Researcher: The target is an NlpC/P60 family protein from Pedomonas, possibly just one domain of it. Its site combines helices, strands and loops, and the binder is a nanobody.

Target sequence: MTTRGEEIAAAARGCVGTPFRLHGRVPGRGLDCVGLVAHVGRSLGLIGHDETGYGLSGSGARLEAGLARAGLVRVNAEAGRDQAGQDQAGQVGDVLLFDLGRGLLHVAVRSEHGIIHAHRGLGRVVEHRLDEEWRAALAAVWRFPAGVPAMGERGHG

Starting nanobody: QVQLVESGGGLVQPGGSLRLSCAASGFKSSDYAMNWYRQVPGQGLEWVTSITDDDFPNYADSVKGRFTVSRDNPKSTVSLQMNSLKPEDTGVYYCMADKPTITGLRHWGQGTQVTVSS

Here is the predicted structure of the unmutated complex.
């Protein structure tokens, strides 16, 4: 049995290796960090809203507003920690929001292994462990909604 | 001196196999993800596969099921087993080590030629 979070992570993992392109929305050809999240959400029917309408290439405030308009909800950043406090930000399938300094925000999909994201410096979508550097930059955890009806559909509510 | 040296390339017929190797020196390669890229003449670099510092692999769709990446940290090597080779796999294969810090850091090898042809 595959959980919703595992399906989200698998969809994001299907994008690993896609070149980084600012404003990219096409797996295989180019994605930016928001483009990856949008692709995952749309491909699974979790969001129906086209993120290009939000101007997500802009400021950090617009990034979070775009996540909210797409139907994601902000959750406790400590969600998913084990009792020892050693575990990860968020649950598998969550969208982690990082503050990279000077108002630069970045998003990644939480996976079973770590995070999957379009990494500007490395020039592609990658999957790697959520190490201490990335964890220190974590600013928020966002979660995909249960599902958004397409026009005329009421699938998995 | 940081070095990545690829080997194992050559000429092979369609359907054949090759095993590429990449030897790292001059840095602590066990802390890095190790990657294979390839360049078809007249095109940019195409990502082929990666393996994380903790042995977690990812593959491009075009090679999944045919190629297998592995690493041997005590020997500071990464290998790419390429099976069921096709003419479209022809290219110069580059080894690349990167560290997925916030800014990123990459080291590149010089490449080894793989030619799949009758």
């Amino acid at each position: 049995m595959t959980t919703r979070g595992e399906e989200i992570a698998a969809a994001a993992r299907g994008c690993v290796g896609t070149p980084f392109r600012l404003h990219g929305r096409v797996p295989g050809r180019g994605l930016d960090c928001v483009g990856l999240v949008a692709h995952v959400g749309r491909s699974l029917g979790l969001i129906g809203h086209d993120e290009t309408g939000y101007g997500l290439s802009g400021s950090g405030a617009r990034l979070e507003a775009g996540l909210a308009r797409a139907g994601l909800v902000r959750v406790n950043a400590e969600a998913g920690r084990d009792q020892a406090g050693q575990d990860q930000a968020g649950q598998v399938g969550d969208v982690l929001l990082f503050d990279l300094g000077r108002g630069l925000l970045h998003v990644a999909v939480r996976s079973e292994h770590g995070i999957i994201h379009a990494h500007r410096g490395l020039g592609r979508v990658v999957e790697h462990r959520l190490d201490e550097e990335w964890r220190a930059a974590l600013a928020a955890v966002w979660r995909f909604p249960a599902g958004v009806p397409a026009m005329g559909e009421r699938g998995h509510g | 001196q940081v070095q990545l040296v690829e080997s194992g390339g050559g000429l092979v017929q369609p359907g054949g196999s090759l095993r590429l190797s990449c030897a790292a020196s001059g840095f602590k390669s066990s802390d890095y993800a190790m990657n294979w890229y390839r360049q078809v003449p007249g095109q940019g670099l195409e990502w082929v596969t990666s393996i994380t510092d903790d042995d977690f692999p990812n593959y491009a769709d075009s090679v999944k099921g045919r190629f297998t990446v592995s690493r041997d940290n005590p020997k500071s090597t990464v290998s790419l087993q390429m099976n069921s080779l096709k003419p479209e796999d022809t290219g110069v294969y580059y080894c690349m080590a990167d560290k997925p810090t916030i800014t990123g850091l990459r080291h590149w090898g010089q490449g080894t030629q793989v030619t799949v042809s009758s």

Modeller: Every structure here is predicted, and each binding outcome is computed from those structures rather than measured. Residues are numbered sequentially along each chain, not by an antibody scheme.

Researcher: In the binder's CDR3, Asp98 lies against target Leu122 and forms a salt bridge with target Arg124. What does Asp98→Leu do?

Modeller: Predicted binding is greatly reduced relative to the start, and the variant has no reliable placement on the target. Leucine is similar in size but uncharged, so the likely cost is leaving Arg124 without its acidic partner.

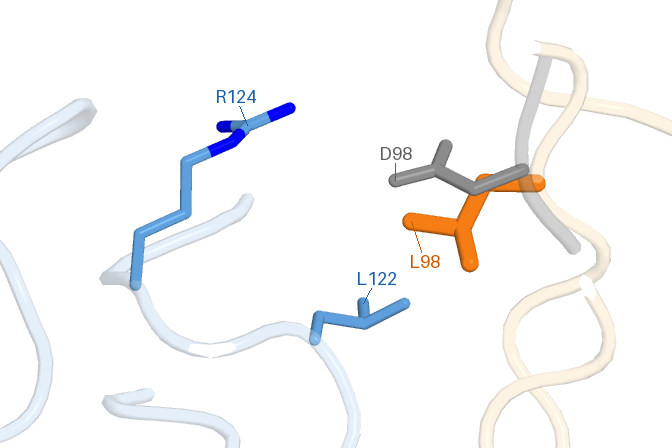
Asp98→Leu beside target Leu122 and Arg124, with the old side chain gray, the new one orange and target residues blue. Here and below, any dashes link polar atoms that lie close in one sampled model; the text counts only contacts that most of the models share.

Researcher: What about Asn35→Ser, Asp53→Arg and Gly104→Ser together? Asn35 in CDR1 hydrogen-bonds to target Arg124, Asp53 in CDR2 pairs with target Arg129, and Gly104 in CDR3 grazes target His119 and Leu122.

Modeller: The modelled interface deteriorates sharply, leaving no dependable pose. Arg53 would put a positive charge opposite Arg129, a plausible problem, but the effects of the three changes cannot be separated.

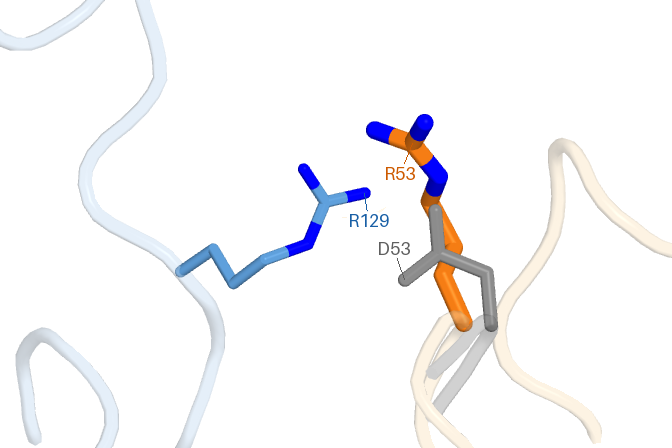
Asp53→Arg near target Arg129, with the variant laid onto the earlier design's pose.

Researcher: Ile102 in CDR3 nestles against target Leu100, Glu133 and Trp134, with backbone hydrogen bonds to His119 and Glu133. How does Ile102→Arg fare?

Modeller: Predicted binding is essentially unchanged, so the start remains the best design so far. Arginine keeps the packing and adds a salt bridge to Glu133, which binder Thr101 now touches too. However, its backbone bond to His119 is missing, and binder Asp54 loses its packing and salt bridge with target Arg129. The gains and losses may cancel.

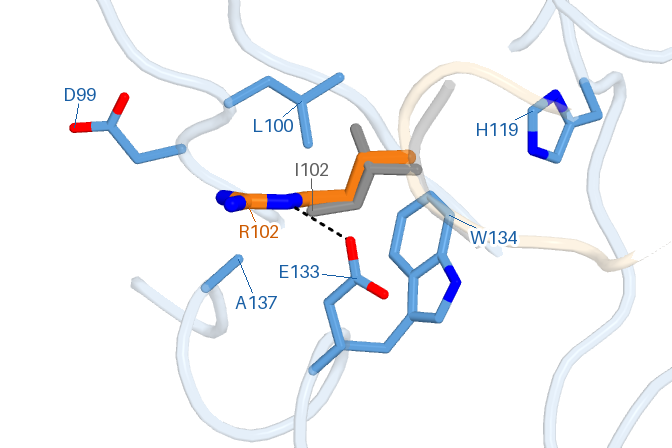
Ile102→Arg among target Leu100, His119, Glu133 and Trp134.

Researcher: Suppose the only change is Asn35→Leu, replacing the amide that hydrogen-bonds to target Arg124.

Modeller: That is expected to hurt, and the binder's position becomes uncertain. Leucine resembles asparagine in shape but its side chain cannot accept a hydrogen bond, which suggests that polarity matters beside this arginine.

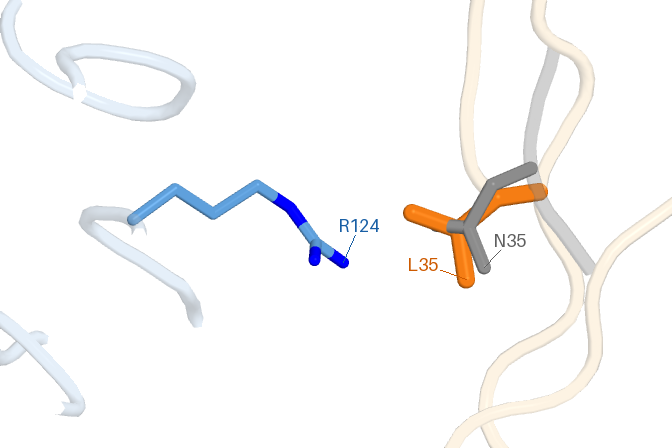
Asn35→Leu next to target Arg124.

Researcher: And Gly104→Met, where the glycine only brushes target His119 and Leu122?

Modeller: This variant is predicted to bind much more weakly, with no convincing bound arrangement. There may be no room for a long side chain, or the loop may need a backbone shape that glycine adopts easily. Light contact does not mean a position is free to vary.

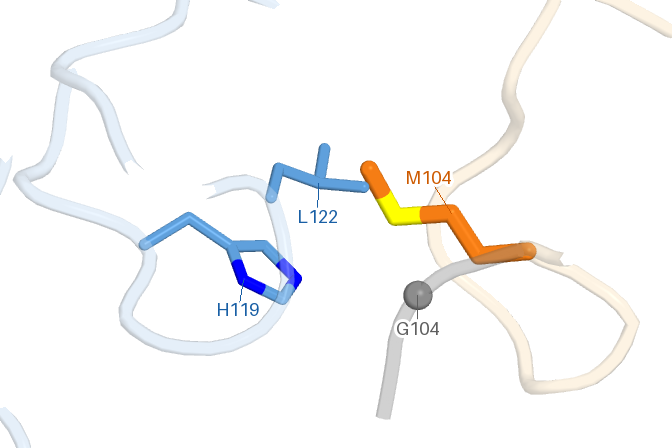
Gly104→Met near target His119 and Leu122, superposed on the earlier design's pose.

Researcher: Another variant combines Asp98→Glu, Pro100→Tyr and Leu105→Ser in CDR3. Asp98 contacts target Leu122 and Arg124, Pro100 rests on target His128 and has a backbone hydrogen bond to Trp134, and Leu105 skims Leu122. What happens?

Modeller: Predicted binding is improved, and all three changes carry forward in the best design so far. Glu98 keeps the packing and salt bridge, Tyr100 keeps proline's contacts while reaching target Leu122 and Val126, and Ser105 stays marginal. Binder Ser50 gains a hydrogen bond to Arg124, while binder Asp54 loses its hold on target Arg129. The broad aromatic ring or the longer acid may fit better, though no change can take the credit alone.

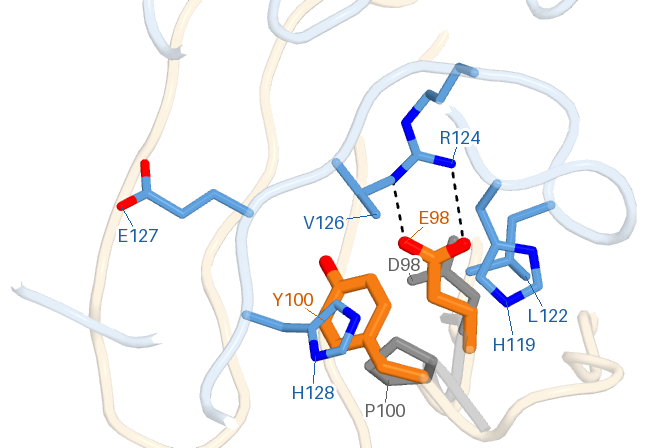
Pro100→Tyr and Asp98→Glu with target Leu122, Arg124, Val126 and His128.

Researcher: Lys28 in CDR1 has no lasting contact with the target. Does Lys28→Thr matter?

Modeller: It leaves predicted binding about the same and is not kept. Threonine makes no steady contact either, so this position probably contributes little to the interface.

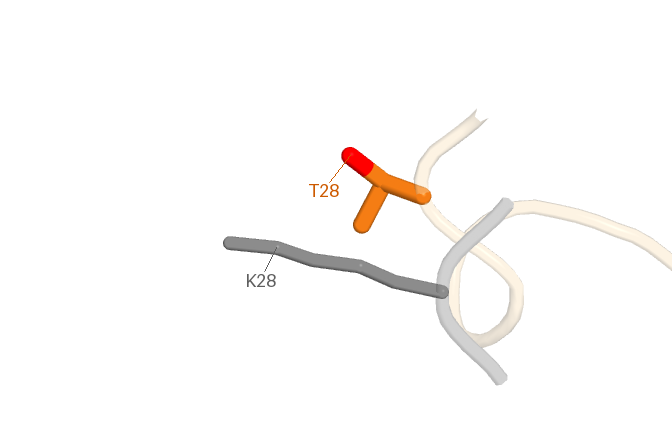
Lys28→Thr, with no target residue close enough to draw.

Researcher: Thr101 in CDR3 has a backbone hydrogen bond with target His119. What comes of Thr101→Gln?

Modeller: A large drop in predicted binding, with no trustworthy pose. Although the bond involves backbone, the side chain can still matter: compact, branched threonine may support a loop shape that the longer glutamine does not.

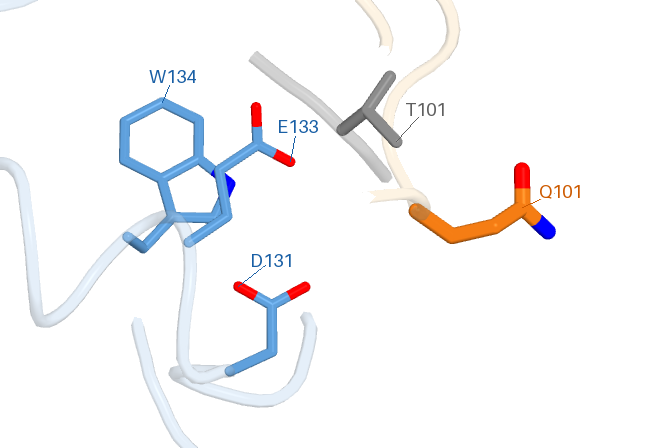
Thr101→Gln near target Asp131, Glu133 and Trp134.

Researcher: Binder Tyr100 covers target Leu122, Val126 and His128 and has the backbone bond to Trp134. How about Tyr100→Asp?

Modeller: It is expected to hurt badly, and the complex is no longer well defined. Aspartate probably leaves that partly hydrophobic patch uncovered, while introducing a charge that is costly to shield from water.

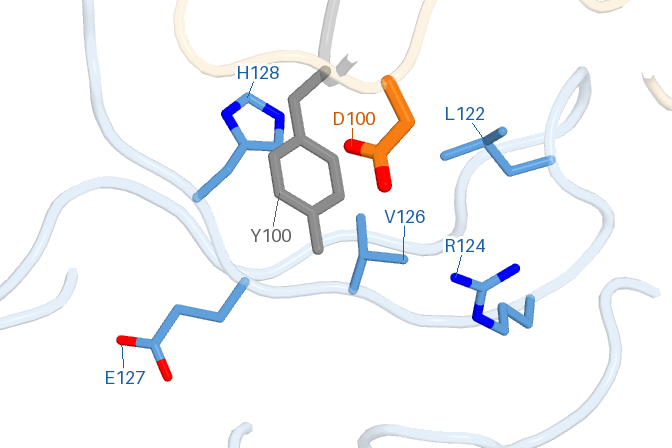
Tyr100→Asp beside target Leu122, Val126 and His128.

Researcher: Take Glu98→Val, Tyr100→Arg and Gly104→Thr together. They replace the acid paired with target Arg124, the ring on that same patch, and the glycine at the edge of target His119 and Leu122.

Modeller: Predicted binding falls far below that of the best design so far, and no reliable pose emerges. Removing the acid, adding positive charge near Arg124 and enlarging the glycine could each contribute.

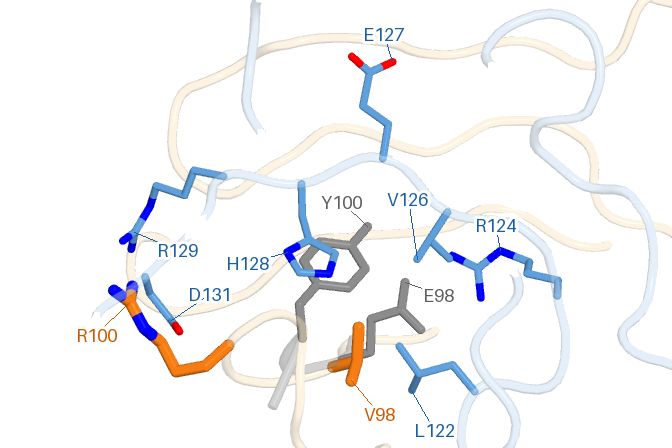
Tyr100→Arg and Glu98→Val near target Leu122, Arg124 and His128, overlaid on the earlier design's pose.

Researcher: What of Thr52→Asn, Asp53→Ala and Tyr100→Phe? Thr52 in CDR2 lightly touches target His113 and Glu127, Asp53 forms a salt bridge with target Arg129, and Tyr100 lies over target Leu122, Val126 and His128.

Modeller: The modelled interface deteriorates severely, and the binder cannot be placed with confidence. Losing the salt bridge is a reasonable suspect, since phenylalanine preserves the ring. Still, the missing tyrosine hydroxyl or the new Asn52 could also be responsible.

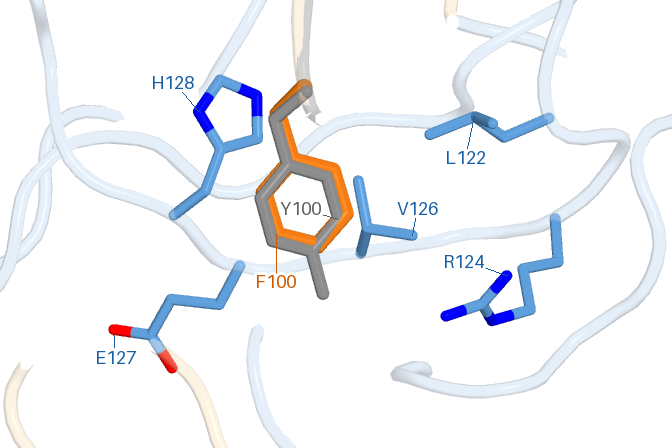
Tyr100→Phe with target Leu122, Val126 and His128.

Researcher: Back at binder Thr101, with its backbone bond to target His119, what does Thr101→Asn give?

Modeller: Predicted binding is reduced, though less than with glutamine. The backbone bond survives, so the contacts do not explain the loss. Both amides lack threonine's branching next to the backbone, which fits a possible role in shaping the loop.

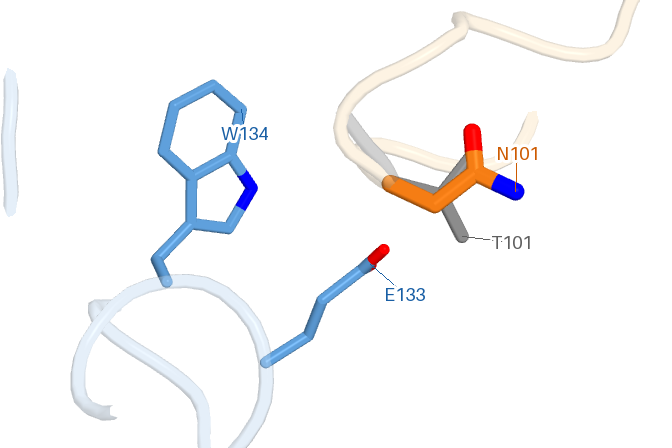
Thr101→Asn near target Glu133 and Trp134.

Researcher: Pro57 in CDR2 makes no consistent contact with the target. What is the effect of Pro57→Ile?

Modeller: The variant is predicted to bind much more tightly and becomes the best design so far. Isoleucine has no steady contact either, so the gain has no direct explanation. Perhaps releasing proline's backbone constraint helps its neighbours settle: in the starting design, binder Phe56 lies on target His113 and Glu127, and binder Asn58 on target Val16.

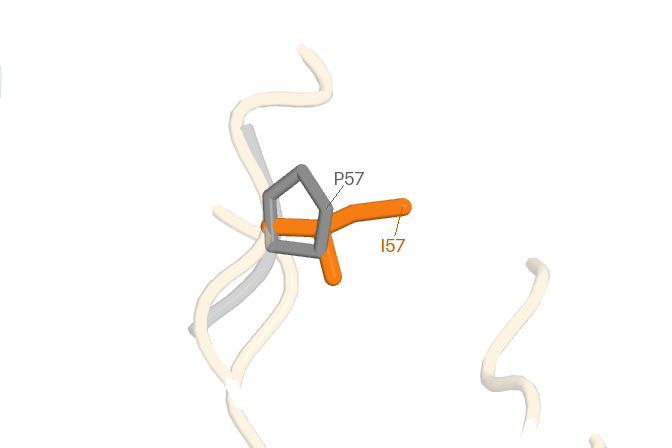
Pro57→Ile, with no target residue near enough to show.

Researcher: Ala33 in CDR1 also lacks a steady target contact. And Ala33→Gly?

Modeller: The modelled interface improves, so Gly33 joins the best design so far. Glycine adds no contact, and binder Tyr100 actually stops touching target Val126. Removing the methyl group might let nearby loops adjust, but the contacts do not account for the result.

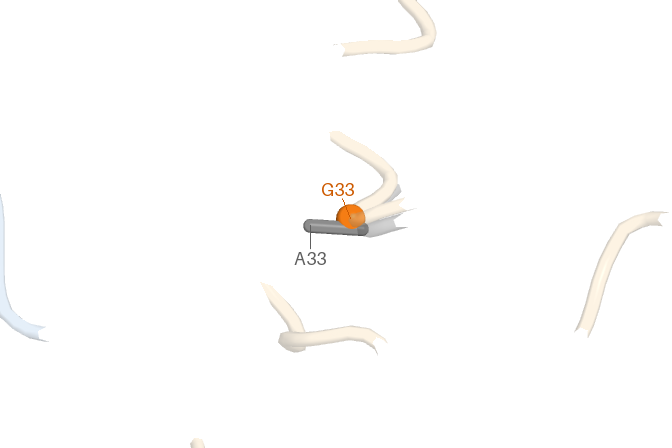
Ala33→Gly, with no target residue within drawing range.

Researcher: Binder Asn35 hydrogen-bonds to target Arg124. How does Asn35→Glu compare?

Modeller: Predicted binding is greatly reduced, even though Glu35 forms a salt bridge with Arg124. Binder Glu98 already pairs with that arginine, so another acid may crowd the space or concentrate too much negative charge. Together with the leucine result, this suggests a need for a compact, neutral, polar side chain.

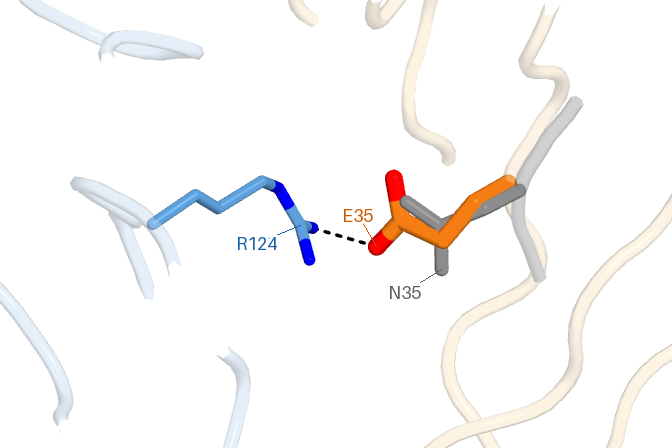
Asn35→Glu beside target Arg124.

Researcher: Phe56 in CDR2 leans on target His113 and Glu127. What follows from Phe56→Lys?

Modeller: There is little difference in predicted binding, and phenylalanine stays. Lysine still lies against His113, but loses the Glu127 contact and comes near the similarly charged target Arg13. Its long hydrocarbon stem may stand in adequately for the ring.

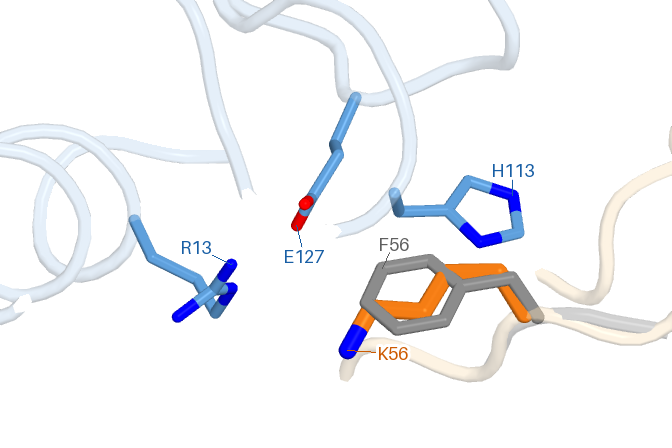
Phe56→Lys among target Arg13, His113 and Glu127.

Researcher: Consider Glu98→Ile, Lys99→Ile and Thr101→His in CDR3. Glu98 touches target Leu122 and pairs with Arg124, Lys99 just reaches Leu122, and Thr101 has its backbone bond to target His119.

Modeller: Together they are expected to hurt greatly, and no dependable pose remains. Losing the acid and replacing the threonine both echo earlier setbacks, but this variant isolates neither, nor the effect of Ile99.

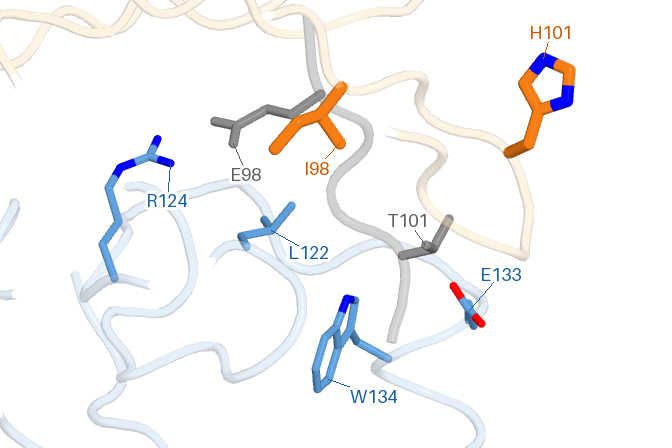
Glu98→Ile and Thr101→His near target Leu122, Arg124, Glu133 and Trp134, laid onto the earlier design's pose.

Researcher: Which design comes out best overall?

Modeller: The one carrying Ala33→Gly, Pro57→Ile, Asp98→Glu, Pro100→Tyr and Leu105→Ser. It is predicted to bind much more tightly than the start, with a confidently modelled interface.

Final nanobody: QVQLVESGGGLVQPGGSLRLSCAASGFKSSDYGMNWYRQVPGQGLEWVTSITDDDFINYADSVKGRFTVSRDNPKSTVSLQMNSLKPEDTGVYYCMAEKYTITGSRHWGQGTQVTVSS

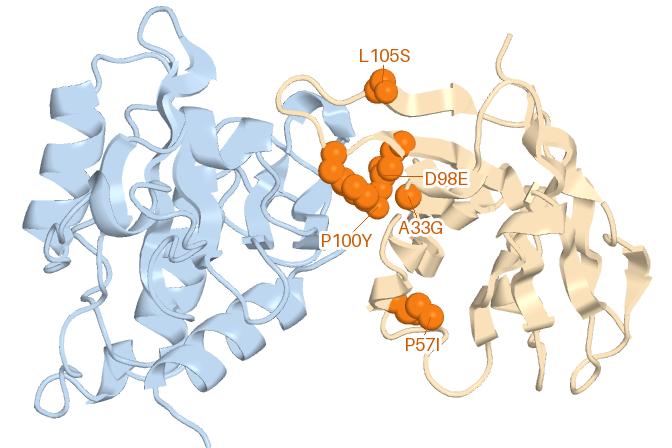
The whole final complex, with the target pale blue, the binder pale orange and side chains that differ from the start as orange spheres.

Researcher: What does this target want from a binder?

Modeller: The predictions favor surrounding target Arg124 with an acid at binder position 98 and neutral hydrogen-bonding partners, Asn35 and framework Tyr37. In CDR3, they favor an uncharged ring at 100, with tyrosine covering target Leu122 and His128 in the best design, along with threonine at 101 and glycine at 104. Position 102 accepts isoleucine or arginine, both able to lie against target Leu100, Glu133 and Trp134.

The best model also keeps binder Asp53 paired with target Arg129, binder Arg106 on target Leu122, and binder Trp47 and Asn58 on the target loop around Val16, although no variant tests these individually. Binder position 56 tolerates phenylalanine or lysine against target His113. Away from direct contact, isoleucine at 57 and glycine at 33 are favored, possibly through loop shape.

The predictions argue against a hydrophobic residue at 98, leucine or glutamate at 35, aspartate at 100, amides at 101 and bulk at 104. They also caution against counting on a new salt bridge, since those formed from positions 35 and 102 bring no gain in predicted binding.